Designing a nanobody against Synechocystis glutaminase

The target is glutaminase (glsA) from Synechocystis sp., an enzyme that hydrolyses glutamine to glutamate. The site is a helix and the loops beside it. All structures and binding effects here are computed rather than measured, and may be mistaken.

Target sequence: MGIGVNSDPKVVHHQSIPKPNAMAIANYRAITTKQWQTWVEAARLQALNGKLPQYIPQLSLVDPGNFALDIGDQNGIIYEAGDTDLTFSLMSVVKPFLWLYILHHRGWQWAEQKVGDRPSHLPFNSVEQLEQDGGYPRNTMVNSGAICLAGHIPGATIEQRCENFLTWLNHTAQCQLWLDQELLASVHSLPNPRNLAIAHLLAAKGYVEDATLALETYNQLCCLSGCLKDLFKLGLMLQCPQPPLQPDTTARVKATMAKAGLYEMSEAFFRRTGFICKSGVSGLILACLPAPSPTIFACYSPPLNEEGNPVAPLALLEFLAEFTSRN

Starting nanobody: EVQLVESGGGLVQPGGSLRLSCAASGFTFSSYGMAWYRQAPGKGRELVAGIYSEGSTSYADSVKGRFTISRDNAKNTLYLQMNSLRPEDTAVYYCATSQWLEYGHKYDYWGQGTLVTVSS

Here is the predicted structure of the unmutated complex.
Amino acid sequence: MGIGVNSDPKVVHHQSIPKPNAMAIANYRAITTKQWQTWVEAARLQALNGKLPQYIPQLSLVDPGNFALDIGDQNGIIYEAGDTDLTFSLMSVVKPFLWLYILHHRGWQWAEQKVGDRPSHLPFNSVEQLEQDGGYPRNTMVNSGAICLAGHIPGATIEQRCENFLTWLNHTAQCQLWLDQELLASVHSLPNPRNLAIAHLLAAKGYVEDATLALETYNQLCCLSGCLKDLFKLGLMLQCPQPPLQPDTTARVKATMAKAGLYEMSEAFFRRTGFICKSGVSGLILACLPAPSPTIFACYSPPLNEEGNPVAPLALLEFLAEFTSRN
Amino acid sequence: EVQLVESGGGLVQPGGSLRLSCAASGFTFSSYGMAWYRQAPGKGRELVAGIYSEGSTSYADSVKGRFTISRDNAKNTLYLQMNSLRPEDTAVYYCATSQWLEYGHKYDYWGQGTLVTVSS
């Protein structure tokens, strides 16, 4: 409970009206520059209550005031704010693209034998959920699913596997991502016994052949890094796939993101807003906003809420959802 | 009732200094991040400095090295020390905080502002 009755001039909003699934269609180009600025101000104020992740040392050292935002479509940027030259790691934002890679190269029938597409009832890194499911990962947005898929990227070595994925992703999305070696060293500096246990369980149950290769390949993929332009282009690839990517393949990836892309809040947020999102603990949200113009929201702001989702990007999506529900 | 009351604004010559204060009441001050914003005539409001709930700070590039944000939790007071002031620092300065309420609604609280004029 927190009661704030404040006389004008600055009390922002309230509304908690549940929406059905997003049938709302918005003209994002009609939002004024002043409105965008107001929303960014409010979102960054909210982020002052967030925290940097402590379990990866290099992520705990970034400037918590870093901020970058692009929203746009295939015709260009609608609104841009902050320092778009900042670089960041993808972390969990890589997971939709790992799923896309596997679906594109192996097909759905093969992929469903290795990983499901249902939400998890336990945390994203839960060994217990994987045990209860006999080693079959719930979905590709949780660590068990992503580690499983990483174990199936072709390559003779971990480095070849990462390079094969990176080269494909850069070419397909026209990005300039790279493997951040300093971040990888940070990831290695602290043990992750839950991910290790997940990898061994997957191997013991026959979902990967080599637990070490699967886990280390996954670790390297999480350390792929880029800037806001790269994140925006990744979103364009999901919203506006070009041959040889099939629209059904990107649609499957987006369906999984809607169920599981924001940890525990995923389904409720999607039902209320229609926004299809993936967050990453470096401070990222990549979102696909509904038609008629396929719109991409790409935002970087390091402070996280207790669930691990970035505070300012979520606040901005909430402001957008409220605006579109009224118009 | 949350209240934020700024003070310390005024007229100062270029190169001078001012210390702004924001007296806060109606909430557990130490639990929330606080910020200073400013709005110059004819311009949008911009974030100047923030102090996070865990104690770290951040600054707009235009004020780094010249401004220092701080808080005194015993006095429920936020401060902005402004040194080496320039005419472009002229603005109304606002103290702000954000708090969450039920169902994900968040309330933003702003003071009434204090005017800083940097001019000879």

Numbering runs sequentially along each chain, not by an antibody scheme. At the start, binder Y37, A96, S98, D108 and W110 surround target L45, while binder G33, S53 and S98 make backbone hydrogen bonds to target L48 or N49. Each candidate is made from, and judged against, the best design so far, called the reference.

The first candidate, Y52N with K106T, is predicted to underperform the reference by far. Binder Y52 lay against target A47, L48 and P64, and binder K106 hydrogen-bonded to target Q46. Shorter side chains plausibly lose these contacts, but no reliable pose emerges, and neither change can be blamed alone.

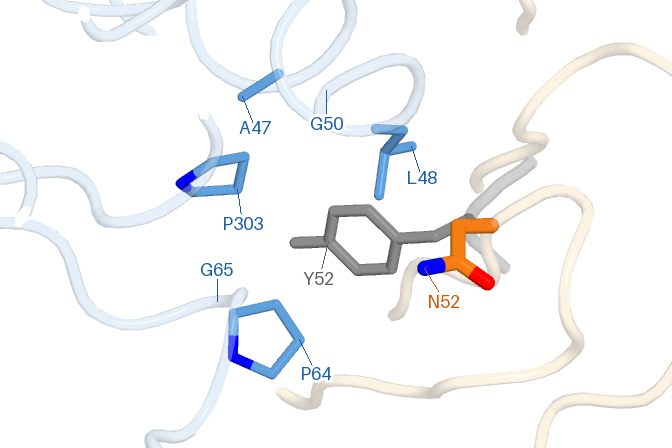
Y52N, with the old side chain gray, the new one orange, and target residues including A47, L48 and P64 blue. These views use one predicted model apiece and draw its polar contacts as dashes; the description keeps to bonds found in a majority of the models.

For S58T, the computed call is probably worse. In CDR2, serine only grazed target D63 and G65; threonine hydrogen-bonds to the first and rests on the second. However, the binder shifts and its Y37 loses target E41 and L45, which may outweigh the gains.

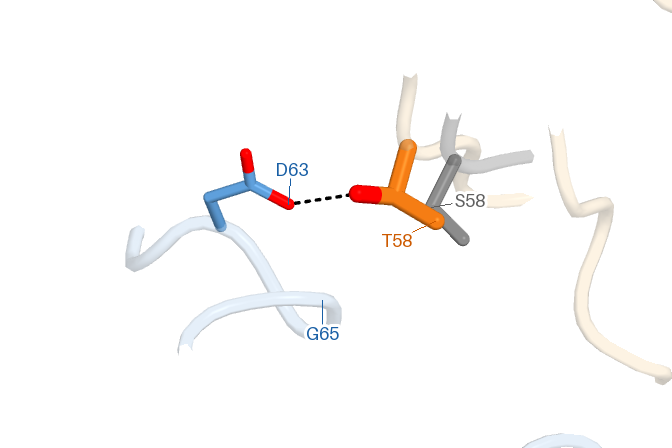
S58T beside target D63 and G65.

Judged against the reference, H105T has a firmer predicted hold and is carried forward. Neither residue at this CDR3 position touches the target steadily, and binder Y37 loses a hydrogen bond, so the contacts do not explain the gain.

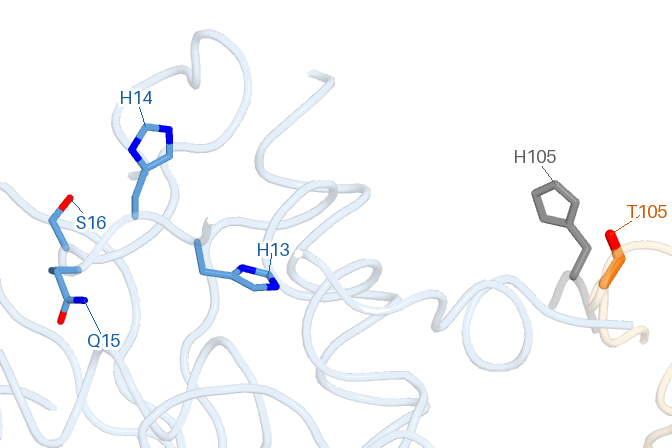
H105T near target H13, H14 and Q15.

Together, I51W, S58Y and S98Q greatly weaken modelled binding. Binder I51 and S58 only brushed the target, whereas S98 sat against target L45 and Q46. All three side chains grow, so crowding is plausible, though there is no dependable pose to inspect.

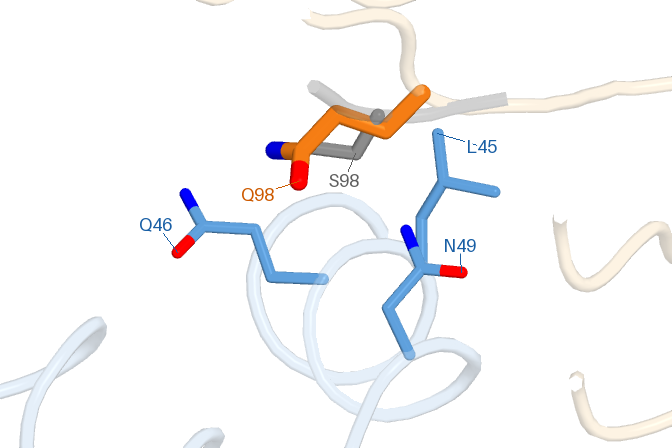
S98Q with target L45, Q46 and N49.

The combination E54G, S56R and T105H seems to diminish predicted affinity sharply. Binder E54 skimmed target G50 and K51, and binder S56 skimmed target P64. A long arginine may fit poorly there, but the candidate cannot be placed with confidence.

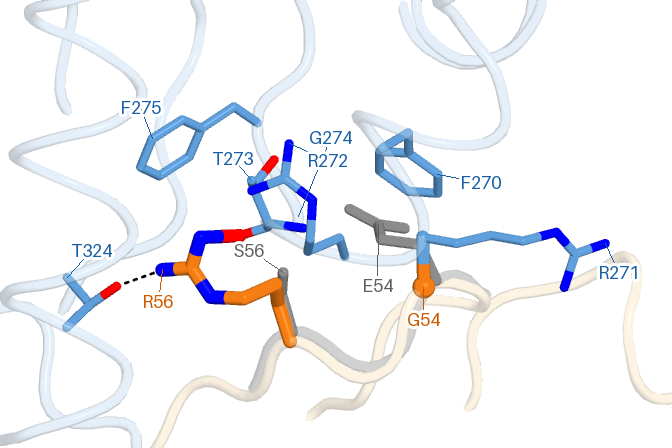
S56R and E54G, with the old binder laid onto the new pose near target F270, R271 and R272.

Combining E54G, S58T and T105H increases computed affinity and gives the new reference. Binder T58 again engages target D63 and G65, and framework R45 gains a salt bridge to target E41. This candidate differs from the earlier S58T candidate only by E54G, so glycine appears helpful. It makes no steady contact, and may instead let CDR2 turn more easily.

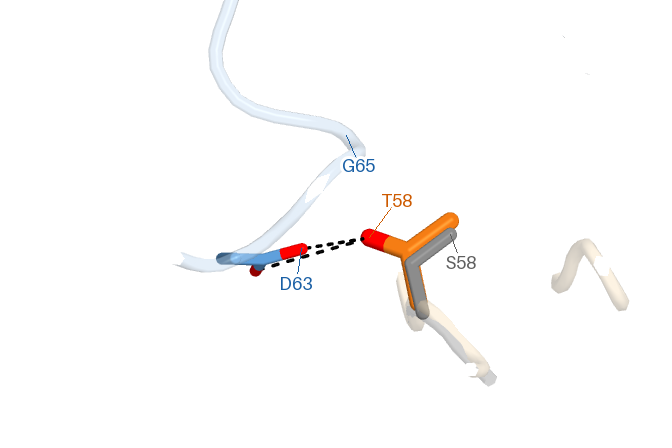
S58T by target D63 and G65, with the old binder laid onto the new pose.

Y103Q with H105Y is predicted to match the reference and is not kept. Neither position had a steady partner; now binder Y105 lies against target H13 and H14. Binder K106 loses its hydrogen bond to target Q46, perhaps offsetting that gain.

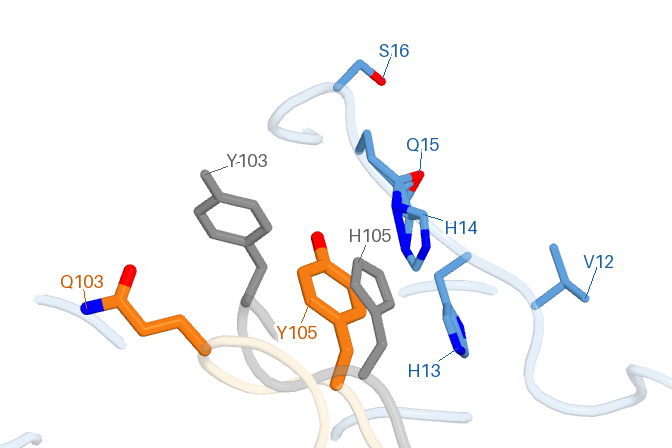
H105Y and Y103Q near target H13, H14 and Q15.

For Y32T with K106E, the computed call is no real difference, so the reference stays. Binder position 32 still grazes target N49, and E106 rests on target Q46 without lysine's hydrogen bond. Tolerance of this charge reversal suggests that a positive charge is dispensable here.

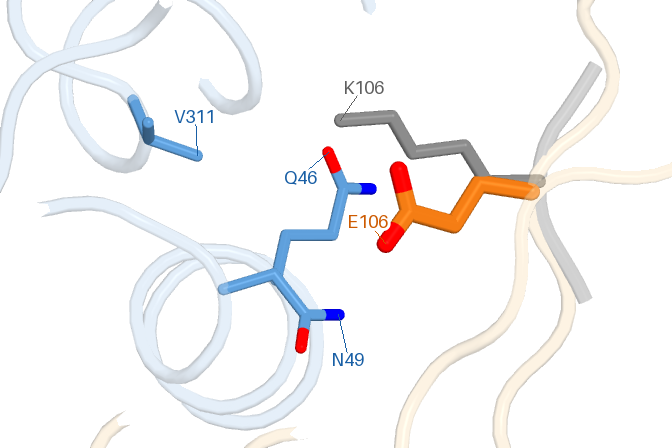
K106E with target Q46, N49 and V311.

Against the reference, T58Y has a far looser predicted hold. Threonine fitted against target D63 and G65, whereas tyrosine yields no trustworthy pose. This single change suggests that the target loop leaves too little room for an aromatic ring.

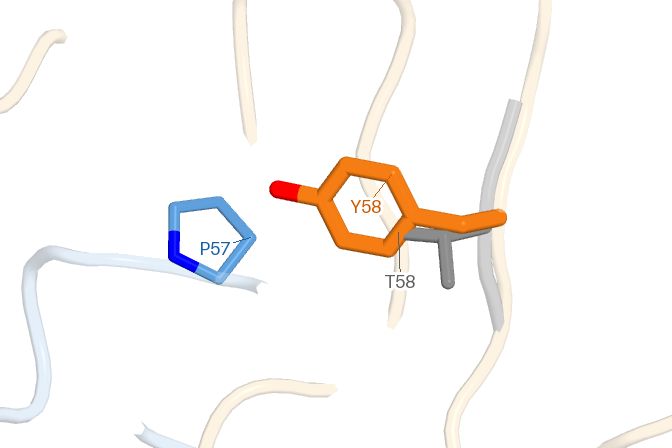
T58Y near target P57, with the old binder laid onto the new pose.

T58S with K106F strengthens modelled binding, and both are kept. In a shifted pose, binder S58 retains the hydrogen bond to target D63, touches P64 and bonds to the G65 backbone. Binder F106 lays its ring on target Q46, and framework K64 gains a salt bridge to target D63. Either change could be responsible.

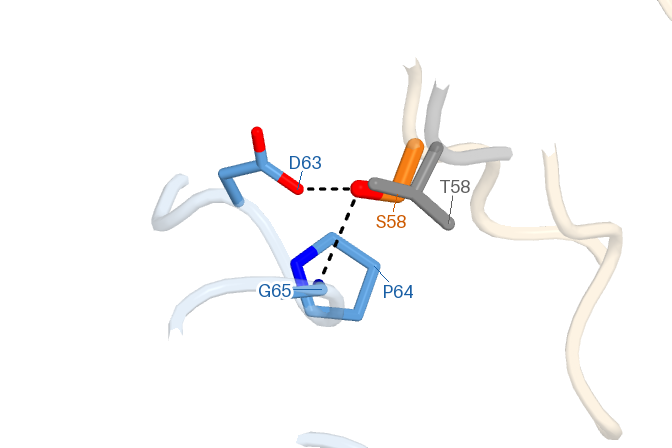
T58S beside target D63, P64 and G65.

L101S with F106K appears to cut predicted affinity severely. Lysine regains its hydrogen bond to target Q46, but the pose moves, and binder A35, S53 and S58 lose contacts with target L48, N49 and D63, respectively. Neither leucine nor serine at binder 101 has a steady partner, so any role there may lie in shaping CDR3.

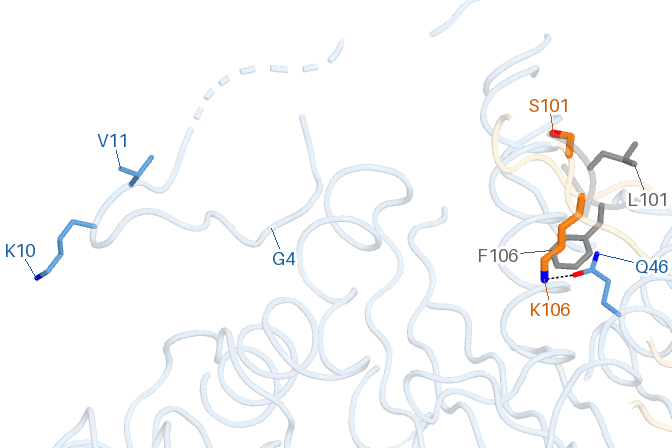
F106K and L101S with target K10, V11 and Q46.

The set F106K, Y107T and D108L is expected to underperform the reference. Binder L108 touches target A42 and L45 as aspartate did, K106 hydrogen-bonds to target Q46, and position 107 still lacks steady contact. The pose shifts, but the contacts offer no clear cause.

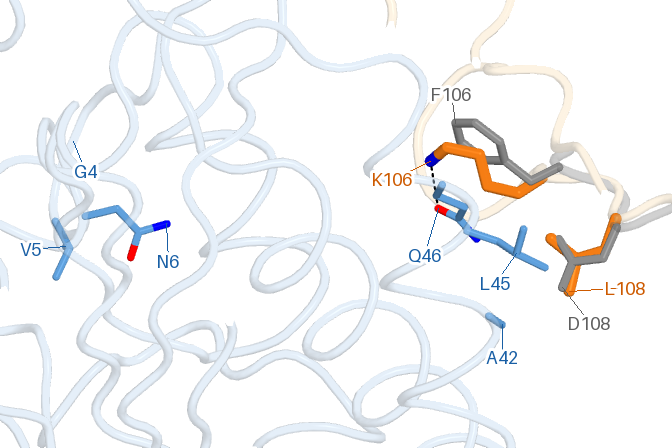
D108L and F106K with target A42, L45 and Q46.

For G50A with D108Q, the computed call is better, and this becomes the reference. The pose moves, yet binder position 50 still only brushes target L48, and 108 still meets target A42 and L45. Alanine may stiffen the start of CDR2, and neutral glutamine may suit those nonpolar neighbours, but their effects are not separated.

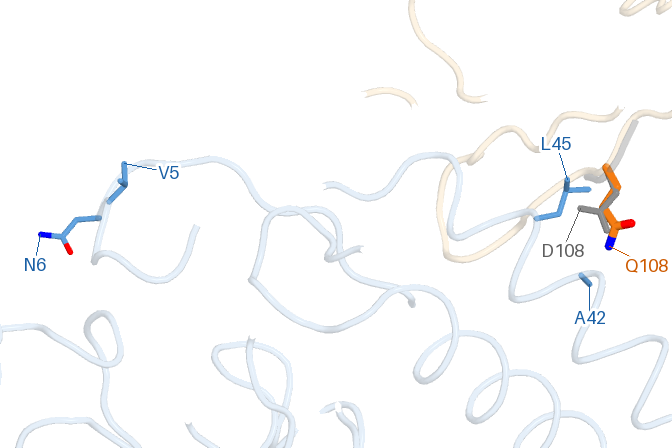
D108Q beside target A42 and L45.

With A50S, F106K and Q108D, the predicted hold is looser. Binder F106 touched target H13 and Q46, while lysine reaches only Q46; positions 50 and 108 keep their partners. As the pose shifts, binder A35 and S58 lose packing against target L48 and P64, respectively, which may account for the drop.

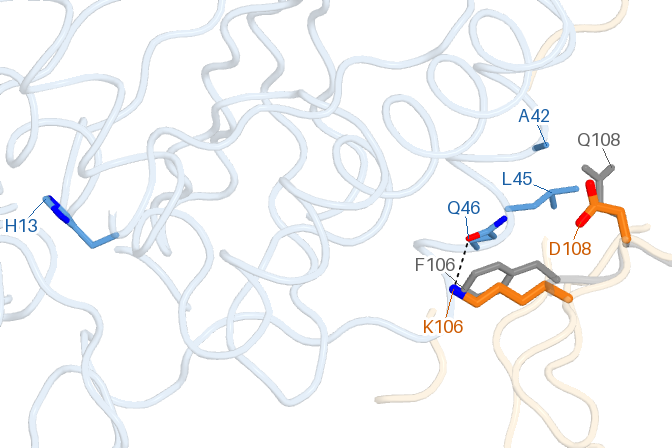
Q108D and F106K with target H13, A42, L45 and Q46.

A50G, Q99T and Y107T together leave modelled binding about as it is, and are not adopted. Binder position 99 gives up a glancing contact with target N49, while binder W100 settles against it. All three changed positions touch the target lightly at most, which may explain the tolerance.

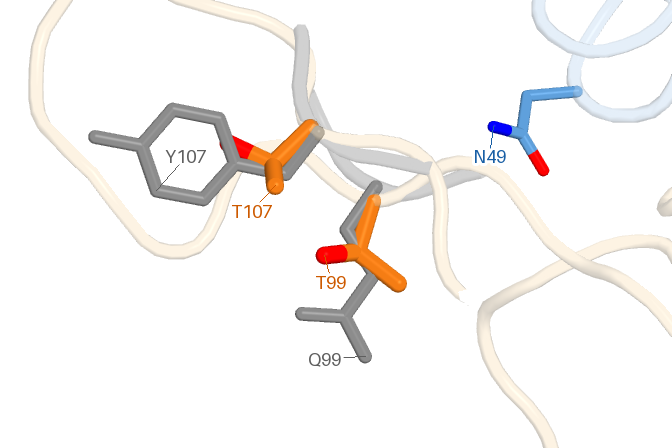
Y107T and Q99T with target N49.

H105E seems to leave predicted affinity intact, and the reference stands. Histidine had no steady partner, whereas glutamate forms a salt bridge with target K10. The binder shifts and loses the bridge from its K64 to target D63, so one charge pair may simply replace another.

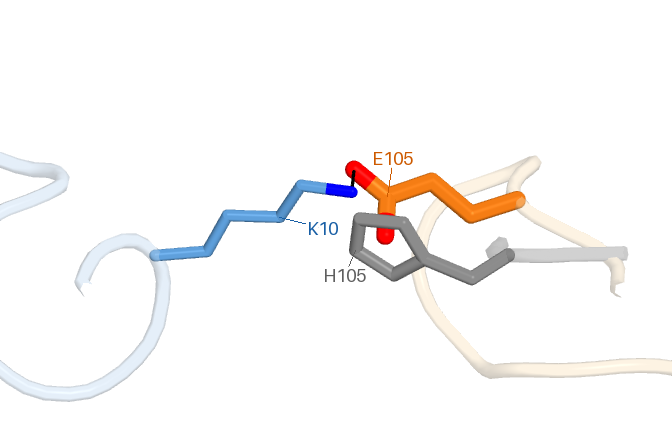
H105E with target K10.

F106K with Q108D does not appreciably alter computed affinity, and is not kept. Binder position 106 loses target H13 but retains Q46, and 108 stays on target A42 and L45. The weaker candidate that also carried A50S differs only at binder 50, suggesting that alanine suits the nonpolar target L48 better than serine does.

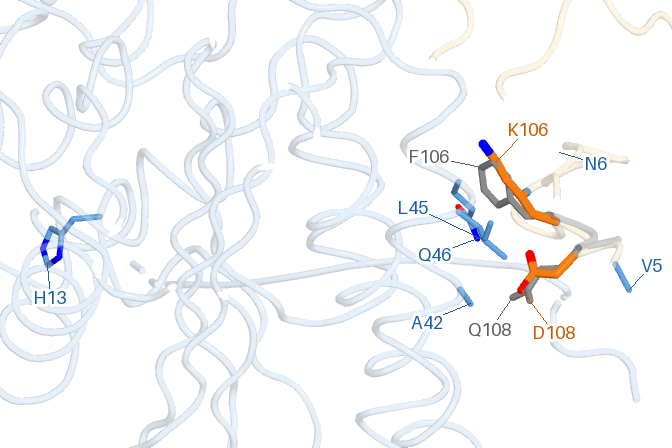
Q108D and F106K near target H13, A42, L45 and Q46.

The best design overall carries G50A, E54G, K106F and D108Q. It has a confidently modelled interface and is predicted to bind far better than the start.

Final nanobody: EVQLVESGGGLVQPGGSLRLSCAASGFTFSSYGMAWYRQAPGKGRELVAAIYSGGSTSYADSVKGRFTISRDNAKNTLYLQMNSLRPEDTAVYYCATSQWLEYGHFYQYWGQGTLVTVSS

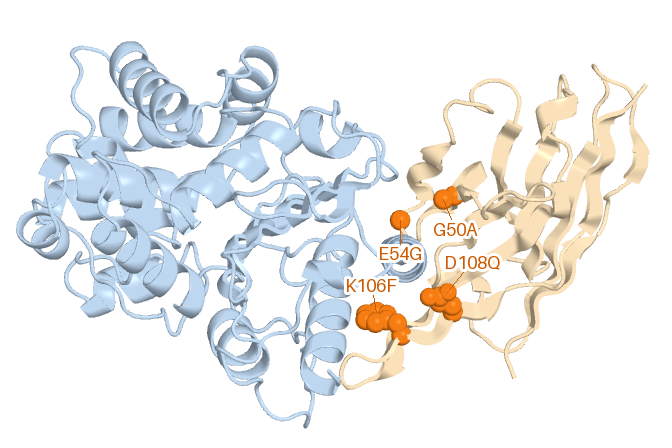
The final complex, with the target pale blue, the binder pale orange and side chains that differ from the start as orange spheres.

The predictions favor a binder that encloses target L45 with aromatic Y37 and W110 and small A96 and S98, while its G33, S53 and S98 make backbone hydrogen bonds to target L48 or N49. Binder Y52 spans the helix and target P64 with its ring, and framework R45 and K64 supply positive partners for target E41 and D63. These roles rest on modelled contacts, since none of these residues is changed alone.

Among the varied binder positions, the predictions favor a small hydroxyl side chain at 58, glycine at 54 and alanine over serine at 50. F106 and Q108 fit, although lysine and aspartate together do about as well. The predictions argue against tyrosine at 58 and, less certainly because the changes come in groups, against shrinking Y52 or L101 or enlarging 51, 56 or 98. New contacts from binder 105 bring no predicted gain in these candidates, where contacts elsewhere are lost in exchange.